# Designing a minibinder for a Cellulosimicrobium epimerase/dehydratase

A lone tyrosine, set among leucines, valines, glycines and a scattering of charged side chains, is the most distinctive residue of this site. The target was an NAD-dependent epimerase/dehydratase family protein from Cellulosimicrobium, possibly a single domain of it.

Target sequence: MRVVVTGASGFVGGAVARGLVADGHEVWTSSRRDPAVDGARHLAWDLTTGPLADPPTVDAVVHAGAAVSDWCALDVARATNVAGTLAVRDTFPGARFVHVSSGSVYDPYRPSVRAREHEAPVARYLDAYGTTKAEAERALARDVARHPDRGAVVVLRPHAVYGPGDTTLLPRVEAAVRGGRLVLPGGGRVLQSLTHVDTLLAAVRAAVVLPDAAARAPGGEGGPTPGWLVANVADA

Starting 78-residue minibinder: MTLYKVNPKNPADVRRQLAAQLAADDDADNGEYLVELTLKSGRKVRIEIVVEGAESPDEAKRQAVNVMVLIYDYLENR

Here is the predicted structure of the unmutated complex.
Amino acid sequence: MRVVVTGASGFVGGAVARGLVADGHEVWTSSRRDPAVDGARHLAWDLTTGPLADPPTVDAVVHAGAAVSDWCALDVARATNVAGTLAVRDTFPGARFVHVSSGSVYDPYRPSVRAREHEAPVARYLDAYGTTKAEAERALARDVARHPDRGAVVVLRPHAVYGPGDTTLLPRVEAAVRGGRLVLPGGGRVLQSLTHVDTLLAAVRAAVVLPDAAARAPGGEGGPTPGWLVANVADA
Amino acid sequence: MTLYKVNPKNPADVRRQLAAQLAADDDADNGEYLVELTLKSGRKVRIEIVVEGAESPDEAKRQAVNVMVLIYDYLENR
């Protein structure tokens, strides 16, 4: 298939792009800088500038581009995570849209372990990342309802993603071990559930190739709107 | 203090072995866990995990299991 992967300079997006190339797909990476993924072409694109003019025709988009989790400014996070998501959607209206969301869209005051897909998004979040991931999901859901002729949307909600190529989670945990002892402070909810990058890639592969009839089936966990499918992605 | 020994083949095996031992141990409610991890090389690593401020003993156990999965994955992929 012909597939665009956004955020391909990041951990998740890079792993997805490499995996889809290895599967024999025709892949374009999209990010500000070319990540030089072997076997892929590149689309230089700043999502904050709006839809890409003169895009290639593709069968699917994997949107893994997101603002960093350390953002404190809500308006910056919205430009990347909400407006940027809609810019990608508008650029490829006929394509299957695989949206890499987050378990952060669940209620921050409750454990997300075993949370059902219909329990999110909620009214309030603790940070700009959860807020804007939820806003992006709501914006995509409205787009699907208004434009039923556009490609179906599959939303994947991984938890904390780890594995080879992670530059943040694994090194920080290893560095926190002192003298054979690791103290995990209260409120460390990031460790409630994990998603290995290979588990996420398997879900992405399935979402990309999912038959259109299955992606448009009514009454799923993601809500009543045809062409809107939501799935948690967690290690077993 | 109980020593929880895991000899995993992969990260999922860490989760399965440690979670089973913590679930079977009636005294595993204090948020403090001493884990001995045997790497594929045969090298053994001991780590004391202290979970502070968990909402329940089950949450403390989940955090301990998940951090051991991360440590194993890091050490095996260095």
């Amino acid at each position: 298939m012909r597939v665009v992967v956004t955020g391909a300079s990041g951990f998740v997006g890079g792993a997805v792009a490499r995996g889809l190339v290895a599967d024999g797909h025709e892949v374009w990476t999209s990010s500000r800088r070319d990540p030089a993924v072997d076997g892929a072409r590149h689309l230089a694109w700043d999502l904050t500038t709006g839809p890409l003019a003169d895009p290639p025709t593709v069968d699917a988009v994997v949107h893994a581009g997101a603002a960093v989790s350390d953002w404190c400014a809500l308006d910056v996070a919205r430009a990347t995570n909400v407006a940027g998501t809609l810019a990608v959607r508008d650029t490829f209206p006929g394509a299957r849209f695989v949206h890499v969301s987050s378990g952060s869209v669940y209620d921050p005051y409750r454990p997300s372990v075993r949370a059902r897909e219909h329990e999110a998004p909620v009214a309030r979040y603790l940070d700009a990342y959860g807020t804007t991931k939820a806003e992006a999901e709501r914006a995509l859901a409205r787009d699907v309802a208004r434009h039923p002729d556009r490609g179906a949307v599959v939303v994947l909600r991984p938890h904390a993603v780890y594995g080879p190529g992670d530059t943040t989670l694994l090194p920080r945990v290893e560095a926190a071990v002192r003298g054979g002892r690791l103290v995990l402070p209260g409120g460390g909810r990031v460790l409630q559930s994990l998603t290995h990058v290979d588990t996420l890639l398997a879900a992405v592969r399935a979402a990309v190739v999912l038959p259109d009839a299955a992606a448009r089936a009514p009454g799923g966990e993601g809500g009543p709107t045809p062409g809107w499918l939501v799935a948690n992605v967690a290690d077993a | 203090m109980t020593l929880y020994k895991v000899n995993p083949k992969n990260p999922a095996d860490v989760r399965r072995q440690l979670a089973a031992q913590l679930a079977a141990d009636d005294d595993a409610d204090n948020g403090e866990y001493l884990v001995e991890l045997t790497l594929k090389s045969g090298r053994k690593v001991r780590i004391e995990i202290v979970v502070e401020g968990a909402e329940s003993p089950d949450e403390a156990k989940r955090q301990a299991v998940n951090v051991m999965v991360l440590i194993y994955d890091y050490l095996e992929n260095r």

Every structure and every effect on binding described here was predicted by computation, and none was measured. Each candidate was made from the best design so far, called the parent sequence, and compared with it. Edits always refer to binder residues.

## The third helix and the target's L191 and Y162

N66->K was predicted to leave binding about where it had been. The edit put a long, positive side chain in place of a short amide on the binder's third helix. Neither version could be placed confidently on the target, so there were no contacts to interpret, and the starting design remained the parent sequence.

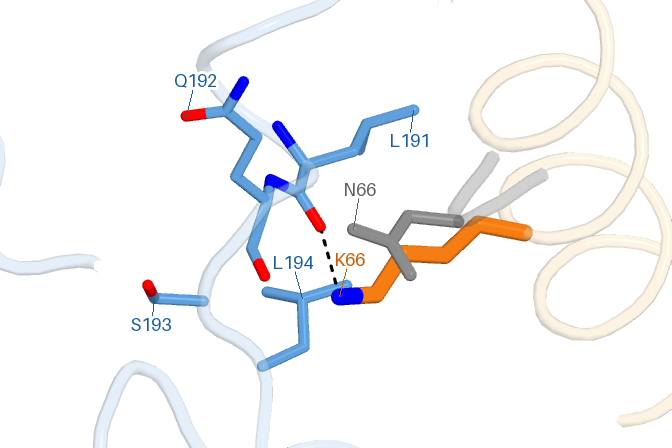
N66->K near target L191, Q192 and L194, with the old side chain gray, the new one orange and the target's residues blue. Here and below, any dashes link polar atoms that lie close in one sampled model; a bond that most other predictions lack is treated as absent in the text.

Q63->V, about a turn earlier on that helix, was predicted to boost binding greatly. Where the glutamine version had no reliable placement, the valine settled against target G188, L191 and Q192. A compact nonpolar group plausibly suited this spot, where a glycine leaves room to approach and a leucine offers a greasy surface. This candidate became the parent sequence.

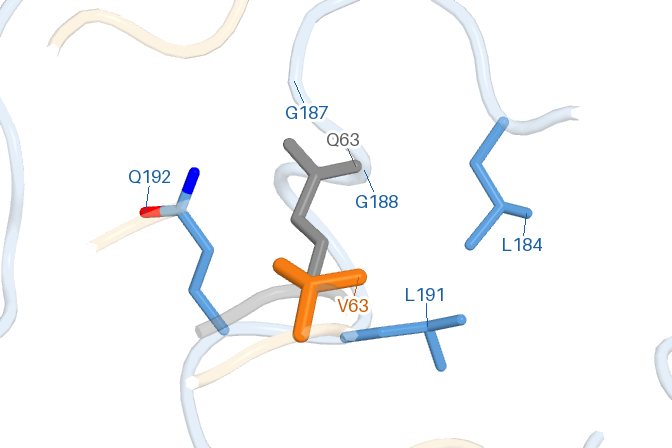
Q63->V beside target G188, L191 and Q192.

R46->K + L70->Y was predicted to diminish binding and was dropped. Position 46, on the binder's third strand, only grazed target G180 either way. On the helix, L70 had nestled among target Y162, L169, L170 and L194. The tyrosine left L194, reached V173 and hydrogen-bonded to D166 and the L170 backbone. Binder D73 and Y74 gained hydrogen bonds too, but binder R15 lost its salt bridge to target D235. The larger ring may have shifted the binder, though neither edit was tested alone.

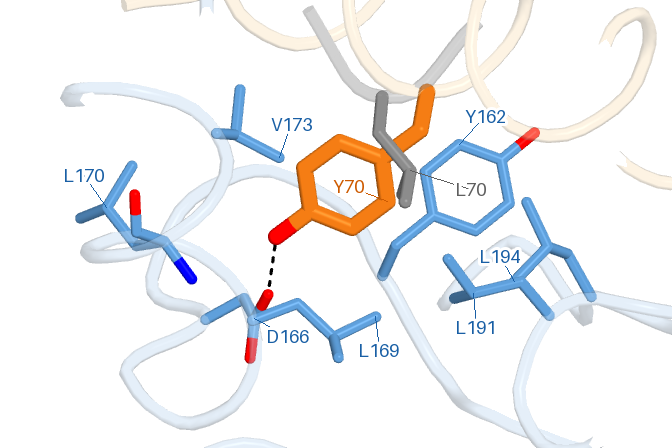
L70->Y among target Y162, D166, L169, L170, V173 and L194.

With D73->Q, the prediction was a boost in binding. The aspartate, also on the third helix, had rested only against target Y162. Glutamine kept that contact, extended to G163 and L170, and hydrogen-bonded to H196. A longer, uncharged side chain probably sat more comfortably on this partly nonpolar surface. The edit joined the parent sequence.

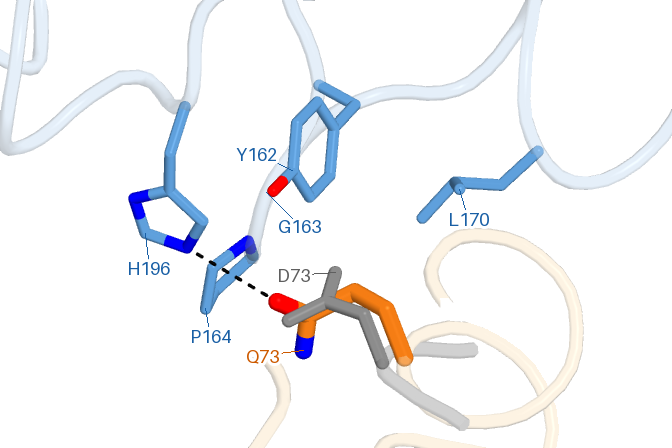
D73->Q beside target Y162, G163, L170 and H196.

## The strand edge and the surfaces beside it

A54->G made no appreciable difference to predicted binding. Alanine and glycine both just brushed target G187 from the loop ahead of the third helix, so the lost methyl group had apparently contributed little. The parent sequence kept its alanine.

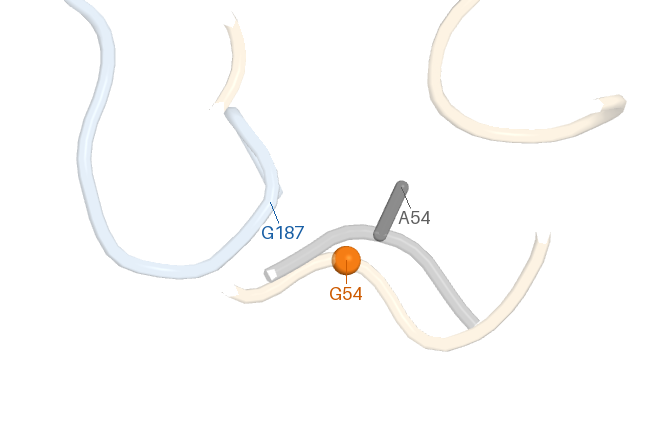
A54->G near target G187.

For E48->S + V63->A, predicted binding held roughly steady, and neither edit was kept. On the third strand, serine gave up the glutamate's salt bridge to target R181 but preserved the backbone hydrogen bonds to G180 and L182. Alanine at 63 still touched target G188 but fell short of L191 and Q192. Gains elsewhere may have compensated: binder V51 met target L184, and binder E55 and E59 formed salt bridges with R189.

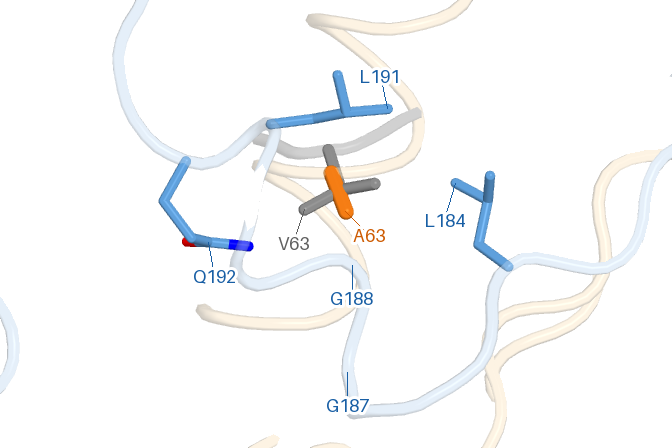
V63->A beside target G188, L191 and Q192.

E48->T was predicted neither to boost nor to diminish binding, and the parent sequence stayed as it was. Threonine lay against target R181 and retained the backbone bonds to G180 and L182, while binder E32 took over the salt bridge. The pairing of the two strands, which uses main-chain atoms, seemed to matter more than the charge at 48.

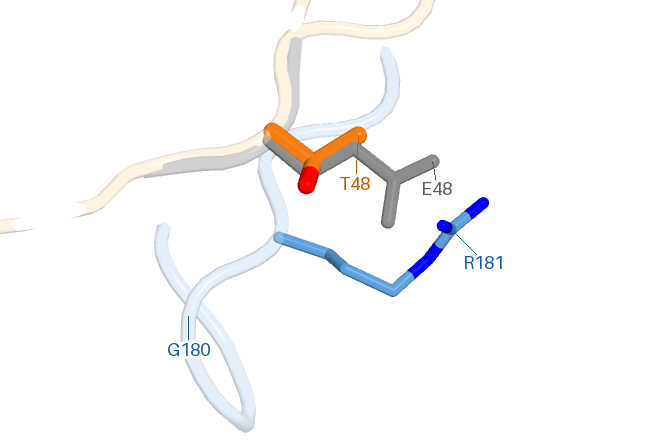
E48->T next to target G180 and R181.

Q73->S left predicted binding essentially unchanged and was not adopted. Serine lost the contact with target G163 and the hydrogen bond to H196 but still touched Y162 and L170, and binder V69 gained a contact with L194. The H196 bond therefore looked dispensable, at least with a small, uncharged replacement.

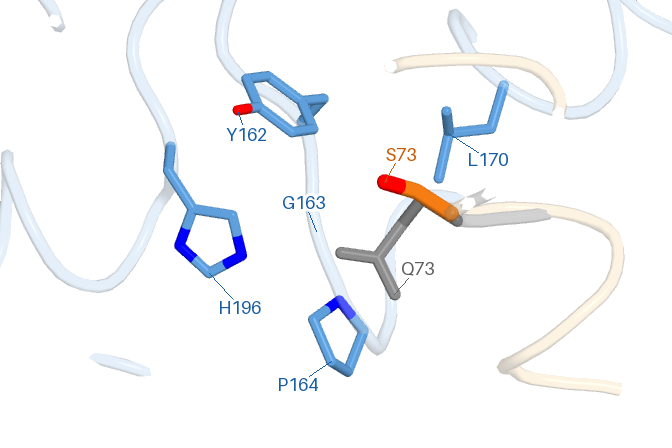
Q73->S beside target Y162, G163, L170 and H196.

Under R46->P + V63->Q, binding was predicted to diminish, so the pair was discarded. Proline skimmed target G180 as arginine had, and the restored glutamine touched G188 and L191 but not Q192. Binder Y74 lost target P171, while binder P11 and V51 picked up contacts. Giving up the valine was a likely cause, given its earlier effect alone, but proline also tends to disrupt strands and may have shared the cost.

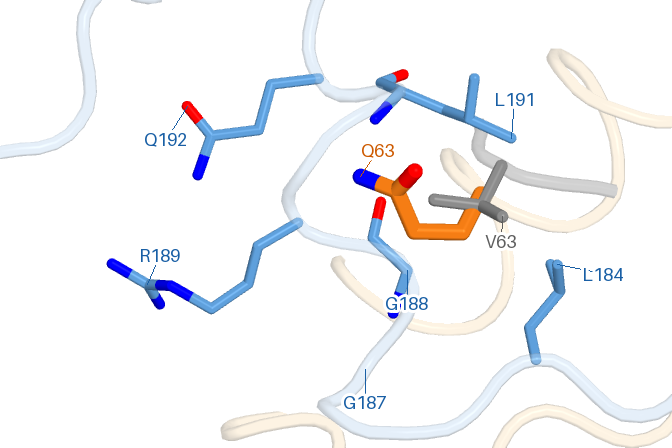
V63->Q beside target G188, L191 and Q192.

E48->L + Q73->D was predicted to diminish binding and was set aside. Leucine preserved the strand pairing and the contact with target R181, without the salt bridge. Aspartate at 73 withdrew from G163 and L170 but still hydrogen-bonded to H196. Since other replacements at 48 had been tolerated, the aspartate was the likelier cause, though this pair could not separate the two.

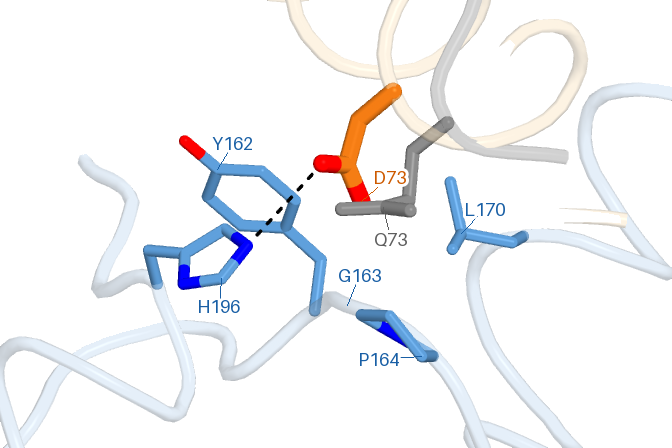
Q73->D beside target Y162, G163, L170 and H196.

## The target helix around E174 and the flanking contacts

I71->Q was predicted to boost binding. From the third helix, isoleucine had made only glancing contact with target V173 and V177, whereas glutamine hydrogen-bonded to E174. An amide can donate a hydrogen bond to a carboxylate, so the edit plausibly traded an underused nonpolar group for a specific polar link. It was carried into the parent sequence.

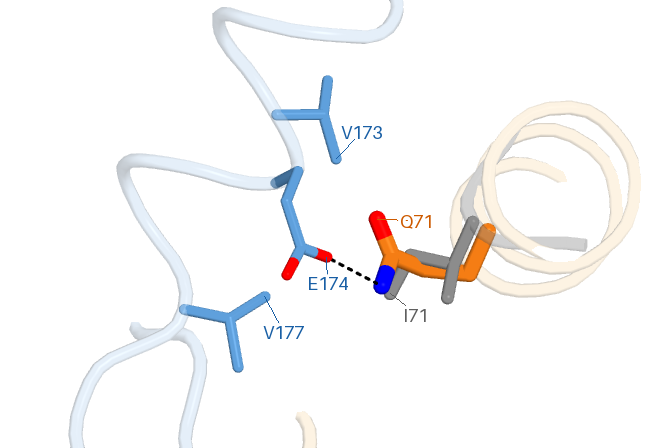
I71->Q near target V173, E174 and V177.

On its own, Q73->D was predicted to diminish binding sharply, and the glutamine stayed. Aspartate touched only target Y162, losing G163, L170 and this time the H196 bond as well. Serine had managed without G163 and H196, which suggested that the trouble lay in the negative charge, the retreat from L170, or both.

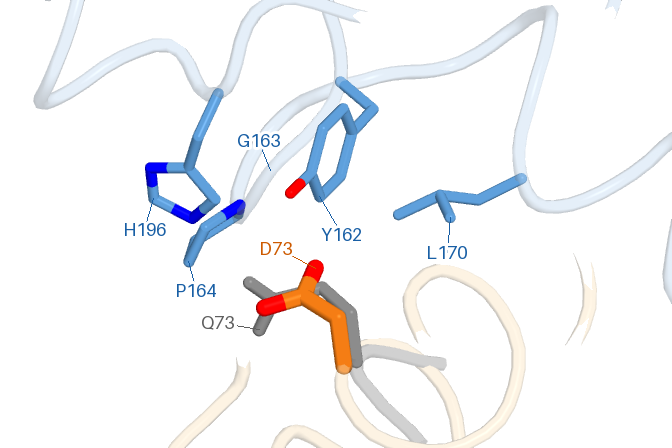
Q73->D with target Y162, G163, L170 and H196.

R15->Q + R46->N diminished binding in the prediction and was not kept. On the binder's first helix, R15 had formed a salt bridge with target D235, while the neutral glutamine merely brushed A236. Asparagine at 46 stayed at the fringe, by G180. Binder E55 gained target P111, and binder Q73 lost its bond to H196. The broken salt bridge was the most direct explanation, although the two edits were not separated.

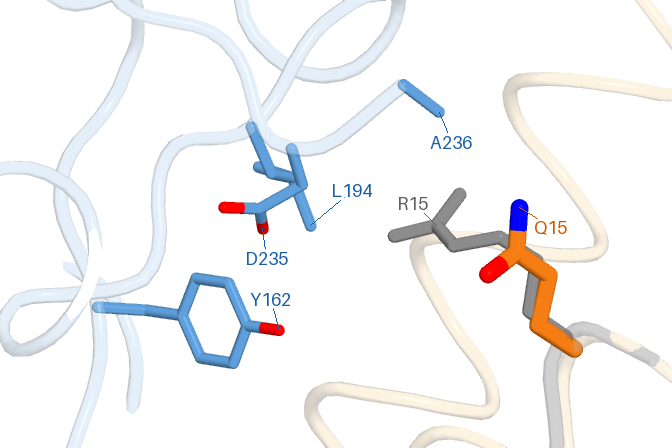
R15->Q near target D235 and A236.

V67->A had little effect on predicted binding, so the parent sequence retained valine. That valine, on the third helix, had leaned on target L182, and alanine made only faint contact with L182, L184 and L191. Binder N66 and L70 closed in on L191, perhaps making up for the smaller side chain, while binder E59 lost target Q192.

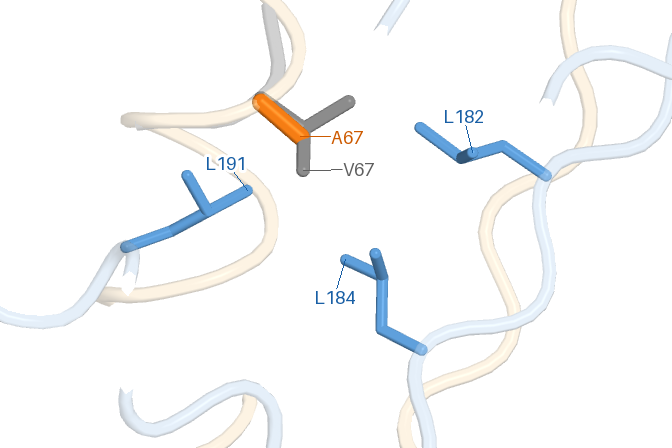
V67->A near target L182, L184 and L191.

Predicted binding was about the same after E55->A, which was not carried forward. The loop glutamate had formed a salt bridge with target R189, and alanine had no consistent contact. Water competes for exposed charges, which may explain why this pair added so little.

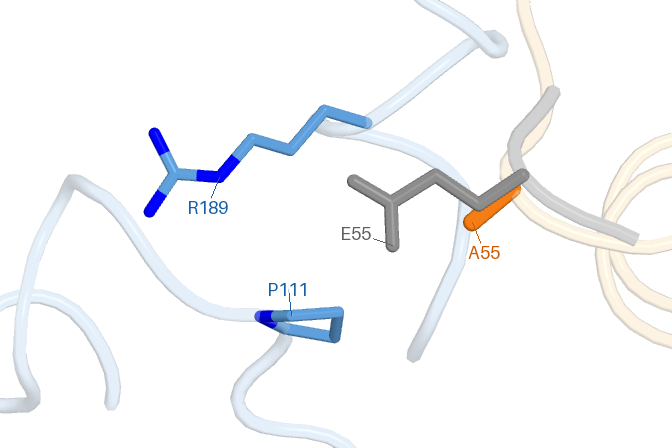
E55->A near target P111 and R189.

I49->L + E59->L was predicted to boost binding, and both edits entered the parent sequence. On the third strand, isoleucine had hardly reached target L182 and L184, while leucine lay firmly against both. On the third helix, E59 had touched only Q192, and leucine added P111 and V113. Binder E55 also met P111, and binder R62 hydrogen-bonded to the Q192 backbone. Both leucines appeared to cover nonpolar surface better, so neither could be credited alone.

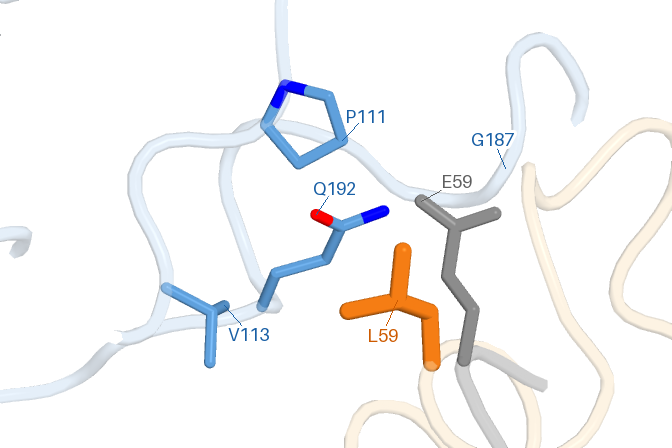
E59->L beside target P111, V113 and Q192.

Y74->H was predicted to diminish binding, and the tyrosine was retained. From the third helix, it had spread across target L170, P171 and E174. Histidine kept only E174 and hydrogen-bonded to it, while binder Q71 lost its own bond to that glutamate. The smaller, more polar ring seemed to give up nonpolar contact in return for merely replacing an existing bond.

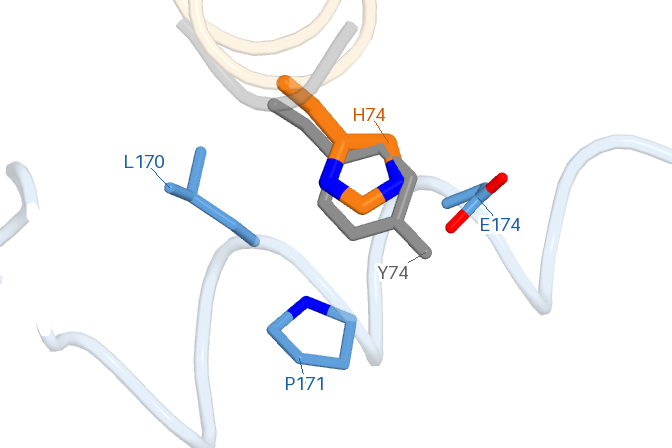
Y74->H beside target L170, P171 and E174.

For Q73->W, the prediction was diminished binding, leaving the parent sequence unchanged. Tryptophan lay against target Y162 and P164, abandoning glutamine's contacts with G163, L170 and H196. The salt bridges from binder R15 to D235 and binder E55 to R189 also disappeared, as did binder V69's contact with Y162. Such scattered losses suggested that the bulky ring had nudged the binder out of position.

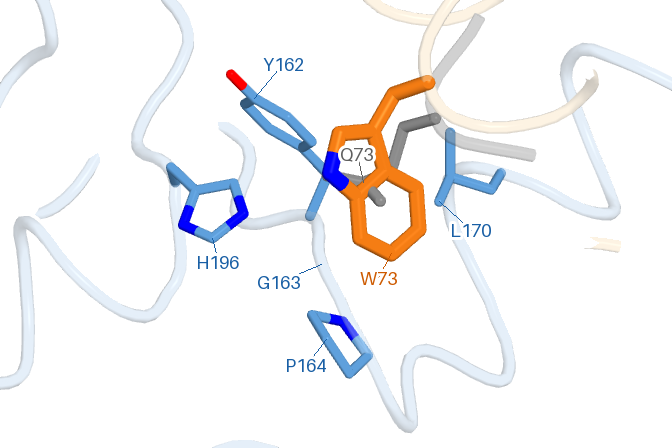
Q73->W beside target Y162, G163, P164, L170 and H196.

## The whole interface

The best design combined Q63->V + D73->Q + I71->Q + I49->L + E59->L. It had a confidently modelled interface and was predicted to bind far better than the starting design.

Final sequence: MTLYKVNPKNPADVRRQLAAQLAADDDADNGEYLVELTLKSGRKVRIELVVEGAESPDLAKRVAVNVMVLQYQYLENR

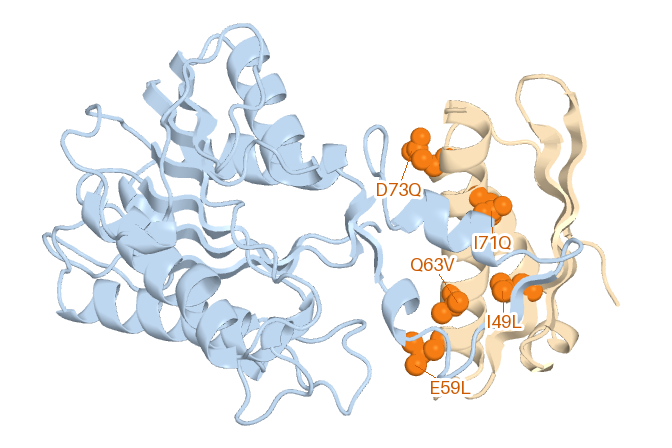
The final complex, with the target pale blue, the binder pale orange and the side chains that differ from the start as orange spheres.

The predictions favored a binder that paired a strand with the target's exposed strand edge and laid a helix beside it. Binder E48, V50 and E52 made the backbone hydrogen bonds along target G180 to G187. Position 48 tolerated small polar side chains, and leucine at 49 covered target L182 and L184.

Along the helix, the favored side chains were mostly nonpolar and of moderate size: leucine at 59 against target P111 and V113, valine at 63 against G188 and L191, and leucine at 70 among Y162, L169, L170 and L194. Valine at 63 gave the largest predicted gain, although alanine was tolerated there alongside another edit, and at 67 alone. Binder R62 and N66 held the target backbone around Q192.

Toward the helix's end, the predictions favored glutamine at 71 to bond with target E174, and tyrosine at 74 to cover L170 and P171. Position 73 did best with an uncharged side chain that touched L170, either glutamine or serine. Arginine at 15 looked worth keeping, since its salt bridge to target D235 was lost in several candidates with diminished predicted binding, whereas those from binder E48 and E55 seemed optional.

The choices to avoid, according to the predictions, were aspartate or tryptophan at 73, histidine at 74, glutamine at 63 and, less certainly, tyrosine at 70. A new hydrogen bond did not rescue predicted binding when established contacts were lost along with it.